The target was an L,D-transpeptidase-like protein from Chitinophagaceae.

Target sequence: MALVLTSVAISQPKVDKDEYYVVIKKSDFTLTVYNRNHVWVARYPVVFGSKDLGDKMIAGDRKTPEGTFHIVSKKVHSKWCRFLALDYPNAESYEKFNERKAHGVISPNASIGGGIGIHGTWPNEDFAVDNYQPWTEGCISTKNEYIIELYNLLPVGTKVIIEP

Starting nanobody (VHH), numbered sequentially along the chain: QVQLQESGGGLVQPGGSLRLSCAASGSTSDIFRMGWYRQAPGKQRELVAAILINGSTIYADSVKGRFTISRDNAKNTVYLQMNSLKPEDTAVYYCTARIAPRPADYWGQGTQVTVSS

A model of the two together, with the target as the first chain:
Amino acid sequence: MALVLTSVAISQPKVDKDEYYVVIKKSDFTLTVYNRNHVWVARYPVVFGSKDLGDKMIAGDRKTPEGTFHIVSKKVHSKWCRFLALDYPNAESYEKFNERKAHGVISPNASIGGGIGIHGTWPNEDFAVDNYQPWTEGCISTKNEYIIELYNLLPVGTKVIIEP
Amino acid sequence: QVQLQESGGGLVQPGGSLRLSCAASGSTSDIFRMGWYRQAPGKQRELVAAILINGSTIYADSVKGRFTISRDNAKNTVYLQMNSLKPEDTAVYYCTARIAPRPADYWGQGTQVTVSS
């Protein structure tokens, strides 16, 4: 008999992955949280991995991908406070990548990359965000206080739209 | 516009307790976050505790296990229960609120907490 049950009925908040969604606008260096009625409820400054704000094309270009993503996991991070992982590369990502290969925009040997998320800064380095300093490998970074708020607010499955 | 009124500060011996209150009035219907910052002389203002619209709580590491933030939505009031107080908790404590859709921070005028040695 494999008994691994919690038969205890406890009142827990229902996780609603659709209560909020996120829009990151690279040109504005902002991350905005919207509720389901499309009213923005919080806006945070963010920085990226490169001064080139174009769409990510290949592994190692340090650019932040554009498109519609979802948070797939969240963790406390030993270096950057919290890490909210995105589902890059997704189907939309591969469509663009394959089109670029087919047209010779990127090497046929290029890889698409991965490991994109939203995270904090190194300890005591929130000034990087205030100074618009690119420092990530293509991830989205905000201040440590702000990533803690996002971590506590946004469940796994939350939609994240990244725009130019 | 939101106005914040703190109360409950004072002088307490080490190991003692205080309960801070912060009542919000005005246009309070969409408070996204309420919380407490503190500032000791010569130090930067630091987050102590916050409570988000979804009920999640956030604490500075230095106060975890000793301080508890709670909210009474009917009164638009947030409380900070401060137990096991230490001299390093001595500071001015500021209530803050963040209100959708314009997440501007509103600040109270502060209340002094002094933990005597």
């Amino acid at each position: 008999m494999a008994l691994v049950l919690t038969s205890v009925a406890i009142s827990q908040p229902k996780v609603d992955k659709d209560e909020y969604y996120v829009v990151i606008k690279k040109s504005d260096f902002t991350l905005t949280v919207y509720n389901r009625n499309h009213v923005w409820v919080a806006r945070y400054p963010v920085v990226f991995g490169s001064k080139d704000l174009g769409d990510k094309m290949i592994a190692g270009d340090r650019k932040t991908p554009e498109g519609t993503f979802h948070i797939v996991s969240k963790k406390v991070h030993s270096k950057w406070c919290r890490f909210l992982a995105l589902d890059y590369p997704n189907a939309e990502s591969y469509e663009k990548f394959n089109e670029r290969k087919a047209h010779g925009v990127i090497s046929p040997n290029a890889s698409i990359g991965g490991g994109i998320g939203i995270h904090g800064t190194w300890p005591n380095e929130d000034f990087a965000v205030d100074n618009y300093q690119p420092w990530t490998e293509g991830c989205i970074s905000t201040k440590n206080e702000y990533i803690i708020e996002l971590y506590n607010l946004l469940p796994v499955g939350t939609k994240v739209i990244i725009e130019p | 516009q939101v106005q914040l009124q703190e109360s409950g500060g004072g002088l307490v011996q080490p190991g003692g307790s205080l309960r801070l209150s912060c009542a919000a009035s005005g246009s309070t219907s969409d408070i996204f976050r309420m919380g407490w910052y503190r500032q000791a002389p010569g130090k930067q203002r630091e987050l102590v505790a916050a409570i988000l619209i979804n009920g999640s709580t956030i604490y500075a590491d230095s106060v975890k296990g000793r301080f508890t933030i709670s909210r009474d939505n009917a009164k638009n009031t947030v409380y900070l229960q401060m137990n096991s107080l230490k001299p390093e908790d001595t500071a001015v404590y500021y209530c803050t609120a963040r209100i959708a859709p314009r997440p501007a921070d509103y600040w109270g005028q502060g209340t002094q907490v002094t933990v005597s040695s």

All structures and effects on binding described here were computed, not measured.

## Mutant 1: Ser56→Phe/Pro103→Leu

In the starting design, the first reference, Ser56 of the binder's CDR2 loop lay against target Asn152 and hydrogen-bonded to its backbone. Pro103 of CDR3 rested on target Trp40 and Arg43. With both swapped, predicted binding deteriorated sharply. No reliable pose emerged, and neither swap could be singled out as the cause.

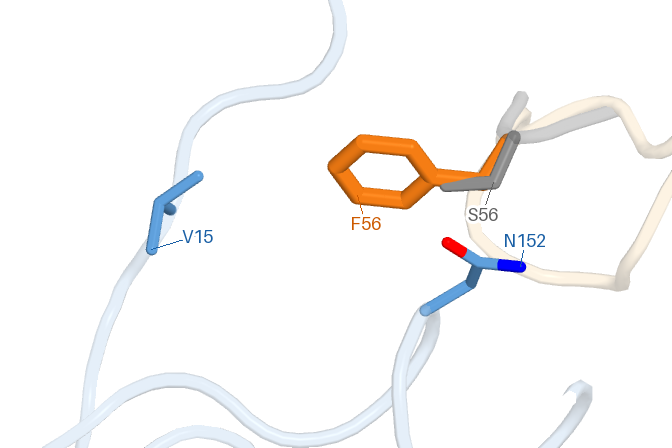
Ser56→Phe near target Val15 and Asn152, with the old side chain in gray, the new one in orange and target residues in blue. Throughout, dashed lines are the polar contacts of just the one model drawn; the text counts only contacts that most of the models share.

## Mutant 2: Asn54→Trp/Ile58→Leu

In CDR2, Asn54 hydrogen-bonded to the backbone of target Asn152 and touched Leu153, while binder Ile58 lay against target Ile148 and Glu149. With these swaps installed, the nanobody was predicted to be a far inferior binder. Its placement was uncertain. An indole may have been too bulky to replace the small amide, although the altered branching at position 58 could also have mattered.

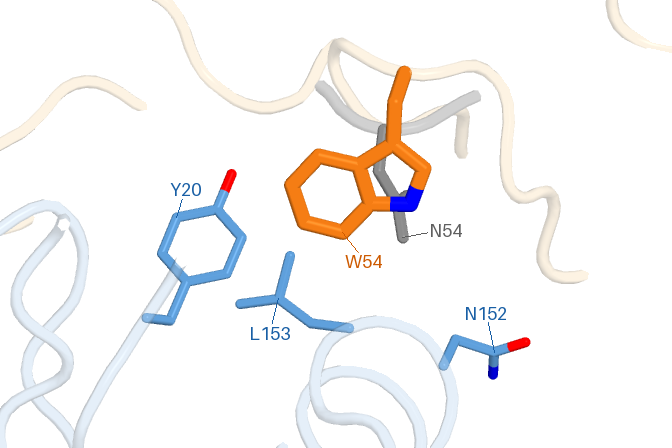
Asn54→Trp, overlaid on the reference pose, with target Tyr20, Asn152 and Leu153.

## Mutant 3: Leu52→Phe

Leu52 of CDR2 sat against target Glu149 and Asn152. In silico, the swap greatly lowered affinity. No dependable contacts could be assigned, but the rigid ring plausibly overfilled a space suited to leucine.

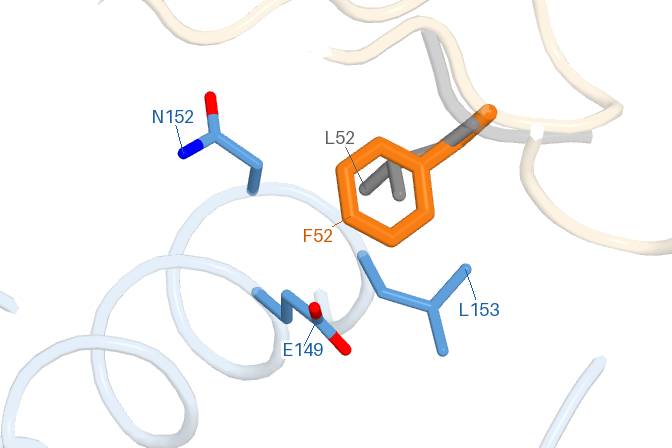
Leu52→Phe, overlaid on the reference pose, with target Glu149, Asn152 and Leu153.

## Mutant 4: Ala100→Lys

Ala100 of CDR3 touched target Val41. According to the prediction, lysine here likely diminished binding. The pose was unresolved, though a long, charged side chain was presumably a poor substitute for a methyl group beside valine.

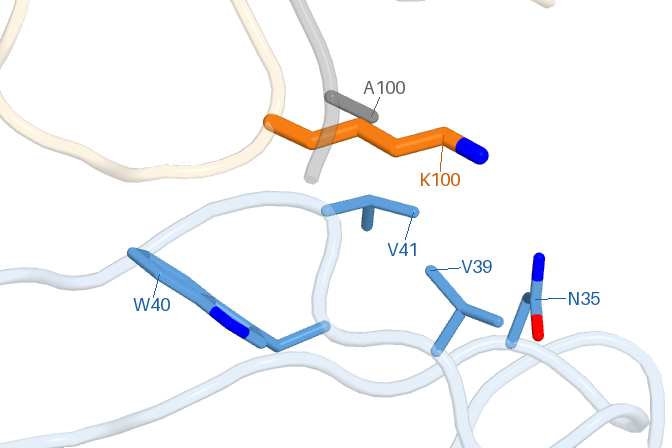
Ala100→Lys, overlaid on the reference pose, with target Asn35, Val39, Trp40 and Val41.

## Mutant 5: Arg98→Val

Arg98 of CDR3 formed a salt bridge with target Glu149. The modelled complex bearing valine was likely much looser than the reference, which remained the starting design. The mutant could not be placed reliably. Valine has neither the charge nor the reach of arginine, so loss of the ion pair was a likely cause.

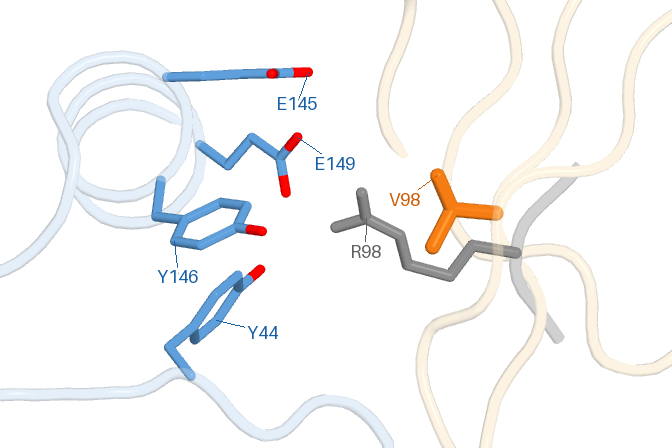
Arg98→Val with target Tyr44, Glu145, Tyr146 and Glu149.

## Mutant 6: Pro101→Gly/Arg102→Ser

In CDR3, Pro101 rested on target Trp40, whereas Arg102 had no consistent partner. Predicted binding improved, and this mutant became the reference.

Gly101 made a backbone-to-backbone hydrogen bond with target Trp40, which Ser102 only grazed. Elsewhere, binder Ser56 lost its packing and backbone hydrogen bond with target Asn152. Glycine has the amide hydrogen that proline lacks, and more conformational freedom, either of which may have let the main chains pair. The two swaps were not tested apart, however, so neither could take sole credit.

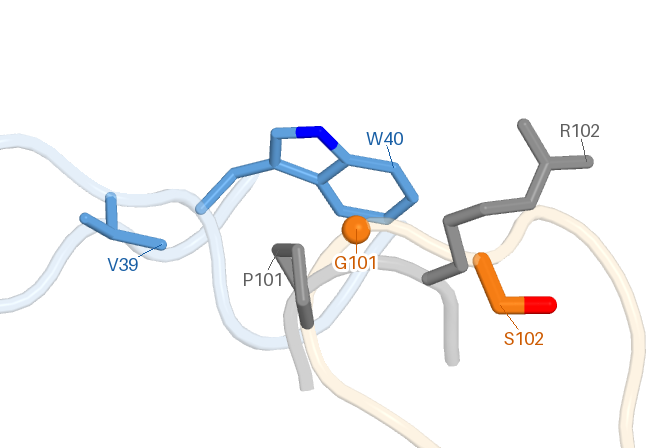
Pro101→Gly/Arg102→Ser with target Val39 and Trp40.

## Mutant 7: Arg33→Asn/Ile58→Leu

Arg33 of CDR1 formed salt bridges with target Glu145 and Glu149, and binder Ile58 touched target Ile148 and Glu149. Carrying both swaps, the nanobody was expected to be a much poorer binder. No trustworthy pose was found. Removing a positive charge from between two carboxylates was a plausible cause, but the effect of Leu58 was again not isolated.

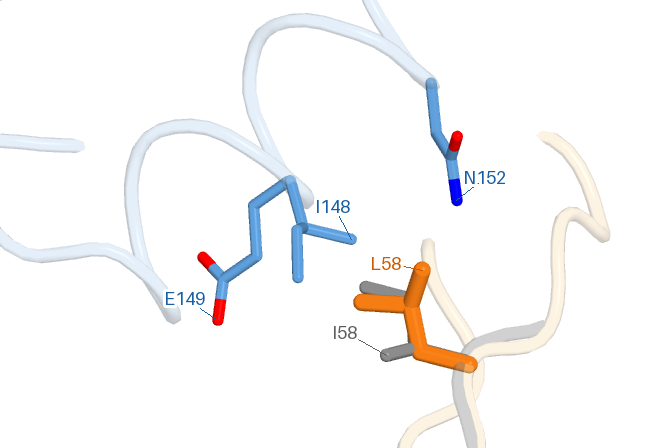
Ile58→Leu, overlaid on the reference pose, with target Ile148, Glu149 and Asn152.

## Mutant 8: Arg33→Lys

The same arginine, paired with target Glu145 and Glu149, was next swapped alone. In silico, lysine raised affinity, and it was carried forward in the new reference. Lys33 kept both salt bridges and also packed against target Glu149. Its slimmer end group may have fitted the acidic patch more closely while supplying the same charge.

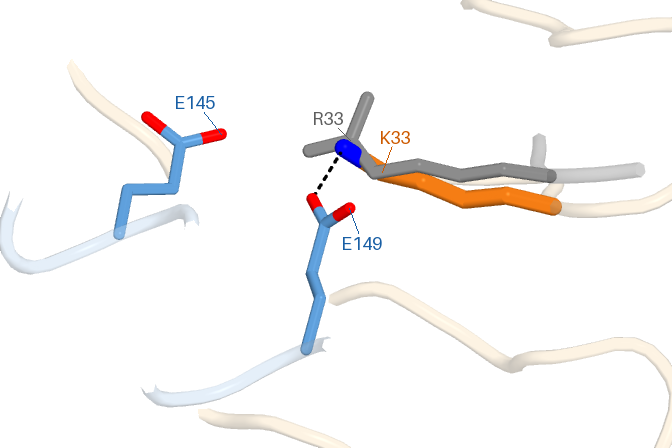
Arg33→Lys with target Glu145 and Glu149.

## Mutant 9: Ser102→Pro/Pro103→Leu

In the reference, Ser102 and Pro103 of CDR3 only brushed target Trp40. The prediction indicated that this pair of swaps likely weakened binding severely.

The nanobody adopted a different pose, in which Leu103 lay against target Arg43, Tyr44 and Pro45, and binder Pro102 made no lasting contact. Shifting the proline by one position may have reshaped the loop, at a cost that the new packing did not repay.

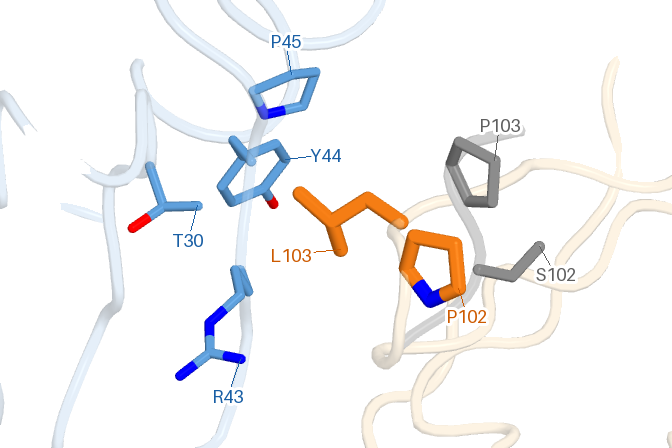
Ser102→Pro/Pro103→Leu, with the reference binder overlaid on the new pose, near target Thr30, Arg43, Tyr44 and Pro45.

## Mutant 10: Leu52→Arg

In this reference, binder Leu52 leaned on target Asn152. The complex bearing arginine was predicted to be far looser. Its geometry was uncertain. Although target Glu149 was nearby, any attraction was apparently outweighed, perhaps by poor fit of the longer side chain.

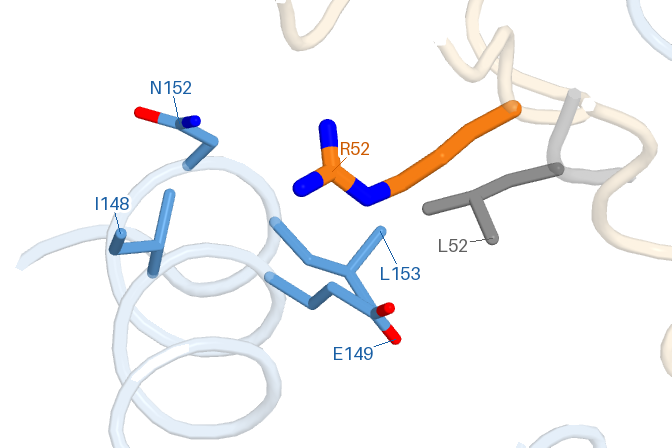
Leu52→Arg with target Ile148, Glu149, Asn152 and Leu153.

## Mutant 11: Leu52→Arg/Asn54→Tyr

Both CDR2 residues engaged target Asn152, Leu52 by packing and Asn54 by a hydrogen bond to its backbone. Computed binding deteriorated steeply against the reference. No convincing pose resulted. Arg52 had been damaging alone, so the mutant showed only that Tyr54 did not rescue it.

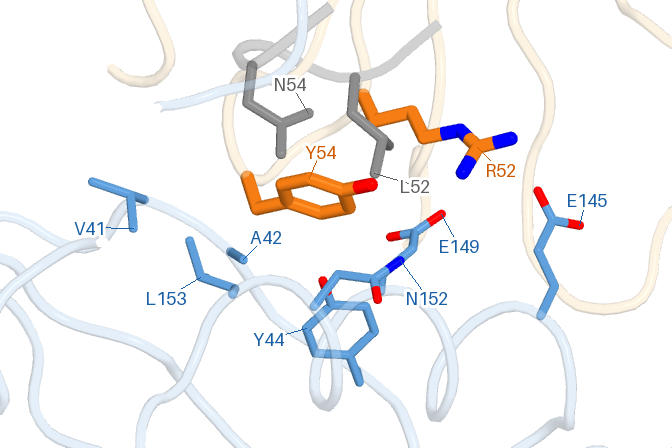
Leu52→Arg/Asn54→Tyr with target residues including Val41, Glu149, Asn152 and Leu153.

## Mutant 12: Ile99→Leu

Ile99 of CDR3 had no persistent contact with the target. With leucine installed, the nanobody was predicted to be a superior binder, and it became the reference.

Leu99 only skimmed target Val41, and a hydrogen bond that binder Ser56 had made to target Asn152 in the preceding reference disappeared. These contacts did not explain the gain.

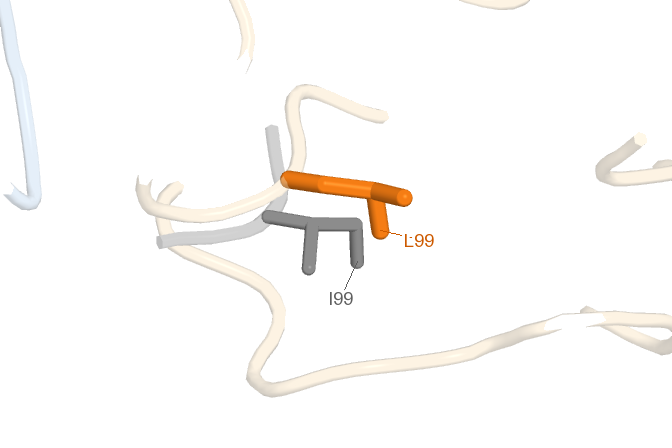
Ile99→Leu, with no target residue near enough to be drawn.

## Mutant 13: Ser102→Thr

Binder Ser102 made only glancing contact with target Trp40. In silico, threonine left affinity about the same, and the reference was retained. Thr102 touched that tryptophan just as lightly, suggesting that its extra methyl group found little to engage.

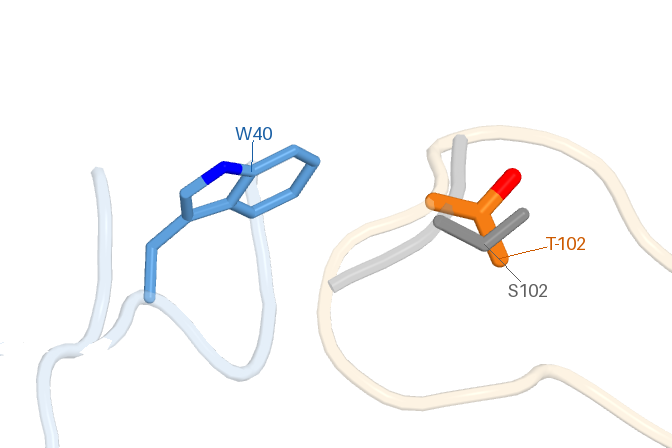
Ser102→Thr, with the reference binder overlaid on the new pose, beside target Trp40.

## Mutant 14: Ser102→Asp

The same serine, at the fringe of target Trp40, was swapped for an acid. By the prediction, this likely had little effect on binding, and serine was kept. Asp102 also scarcely met the tryptophan, so its charge probably remained in solvent.

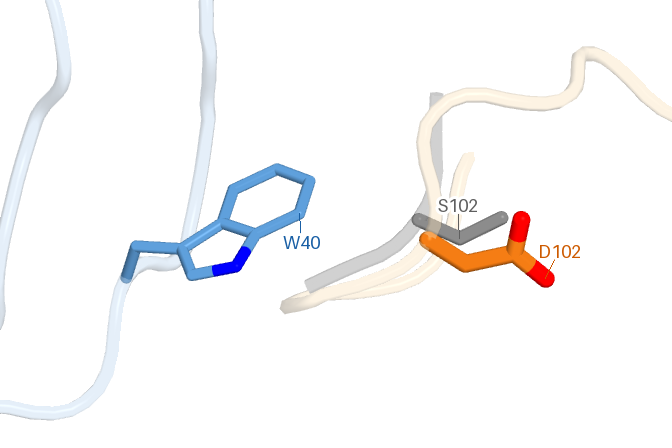
Ser102→Asp beside target Trp40.

## Mutant 15: Leu52→Glu/Arg98→His

Binder Leu52 lay against target Glu149 and Asn152, and binder Arg98 formed a salt bridge with that same glutamate. The modelled complex bearing both swaps was likely far looser than the reference. It had no well-defined pose. Adding an acid near target Glu149 and replacing a cation with a mostly neutral histidine could each have spoiled the charge match.

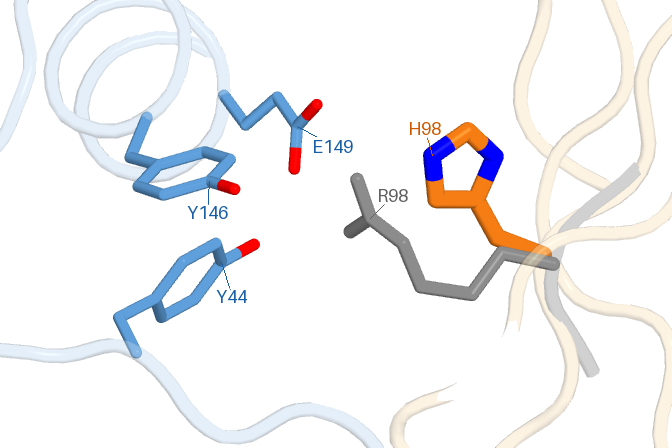
Arg98→His, overlaid on the reference pose, with target Tyr44, Tyr146 and Glu149.

## The final design and the target's preferences

The best design was mutant 12, which carried Arg33→Lys/Ile99→Leu/Pro101→Gly/Arg102→Ser. It was predicted to bind far better than the starting nanobody, with a confidently modelled interface.

Final sequence: QVQLQESGGGLVQPGGSLRLSCAASGSTSDIFKMGWYRQAPGKQRELVAAILINGSTIYADSVKGRFTISRDNAKNTVYLQMNSLKPEDTAVYYCTARLAGSPADYWGQGTQVTVSS

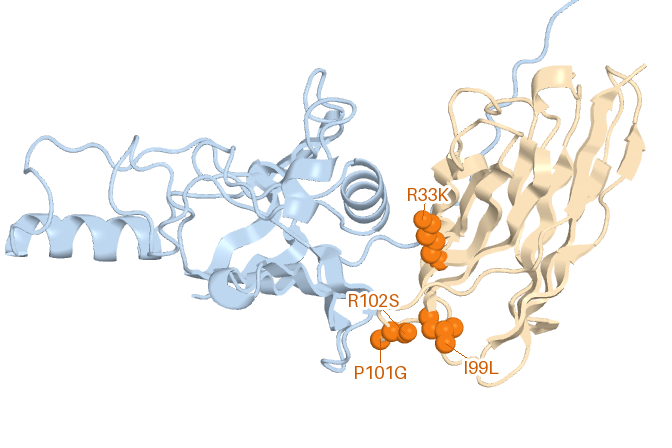
The whole final complex, with the target in pale blue, the binder in pale orange and side chains that differ from the start as orange spheres.

The predictions favored positive charge facing the target's helical Glu145 and Glu149. Binder Lys33 paired with both and was preferred to arginine, Arg98 added a salt bridge to target Glu149, and framework Tyr37 hydrogen-bonded to target Glu145. Alongside, CDR2 fitted with side chains of moderate size: aliphatic Leu52 and Ile58 for packing, and Asn54 for a hydrogen bond to the backbone of target Asn152.

Binder Phe32 covered the nonpolar target residues Val41, Ala42 and Leu153. Nearby, the predictions favored small CDR3 residues, with Ala100 against target Val41 and Gly101 bonded to the backbone of target Trp40. Leucine was preferred to isoleucine at binder position 99, while position 102 accepted serine, threonine or aspartate alike.

The binder changes to avoid, by these predictions, were loss of the charge at 98, a larger or charged residue at 52, and lysine at 100. A neutral residue at 33, aromatics at 54 or 56, leucine at 58 or 103, and proline at 102 were also suspect, though each was tested only in combination.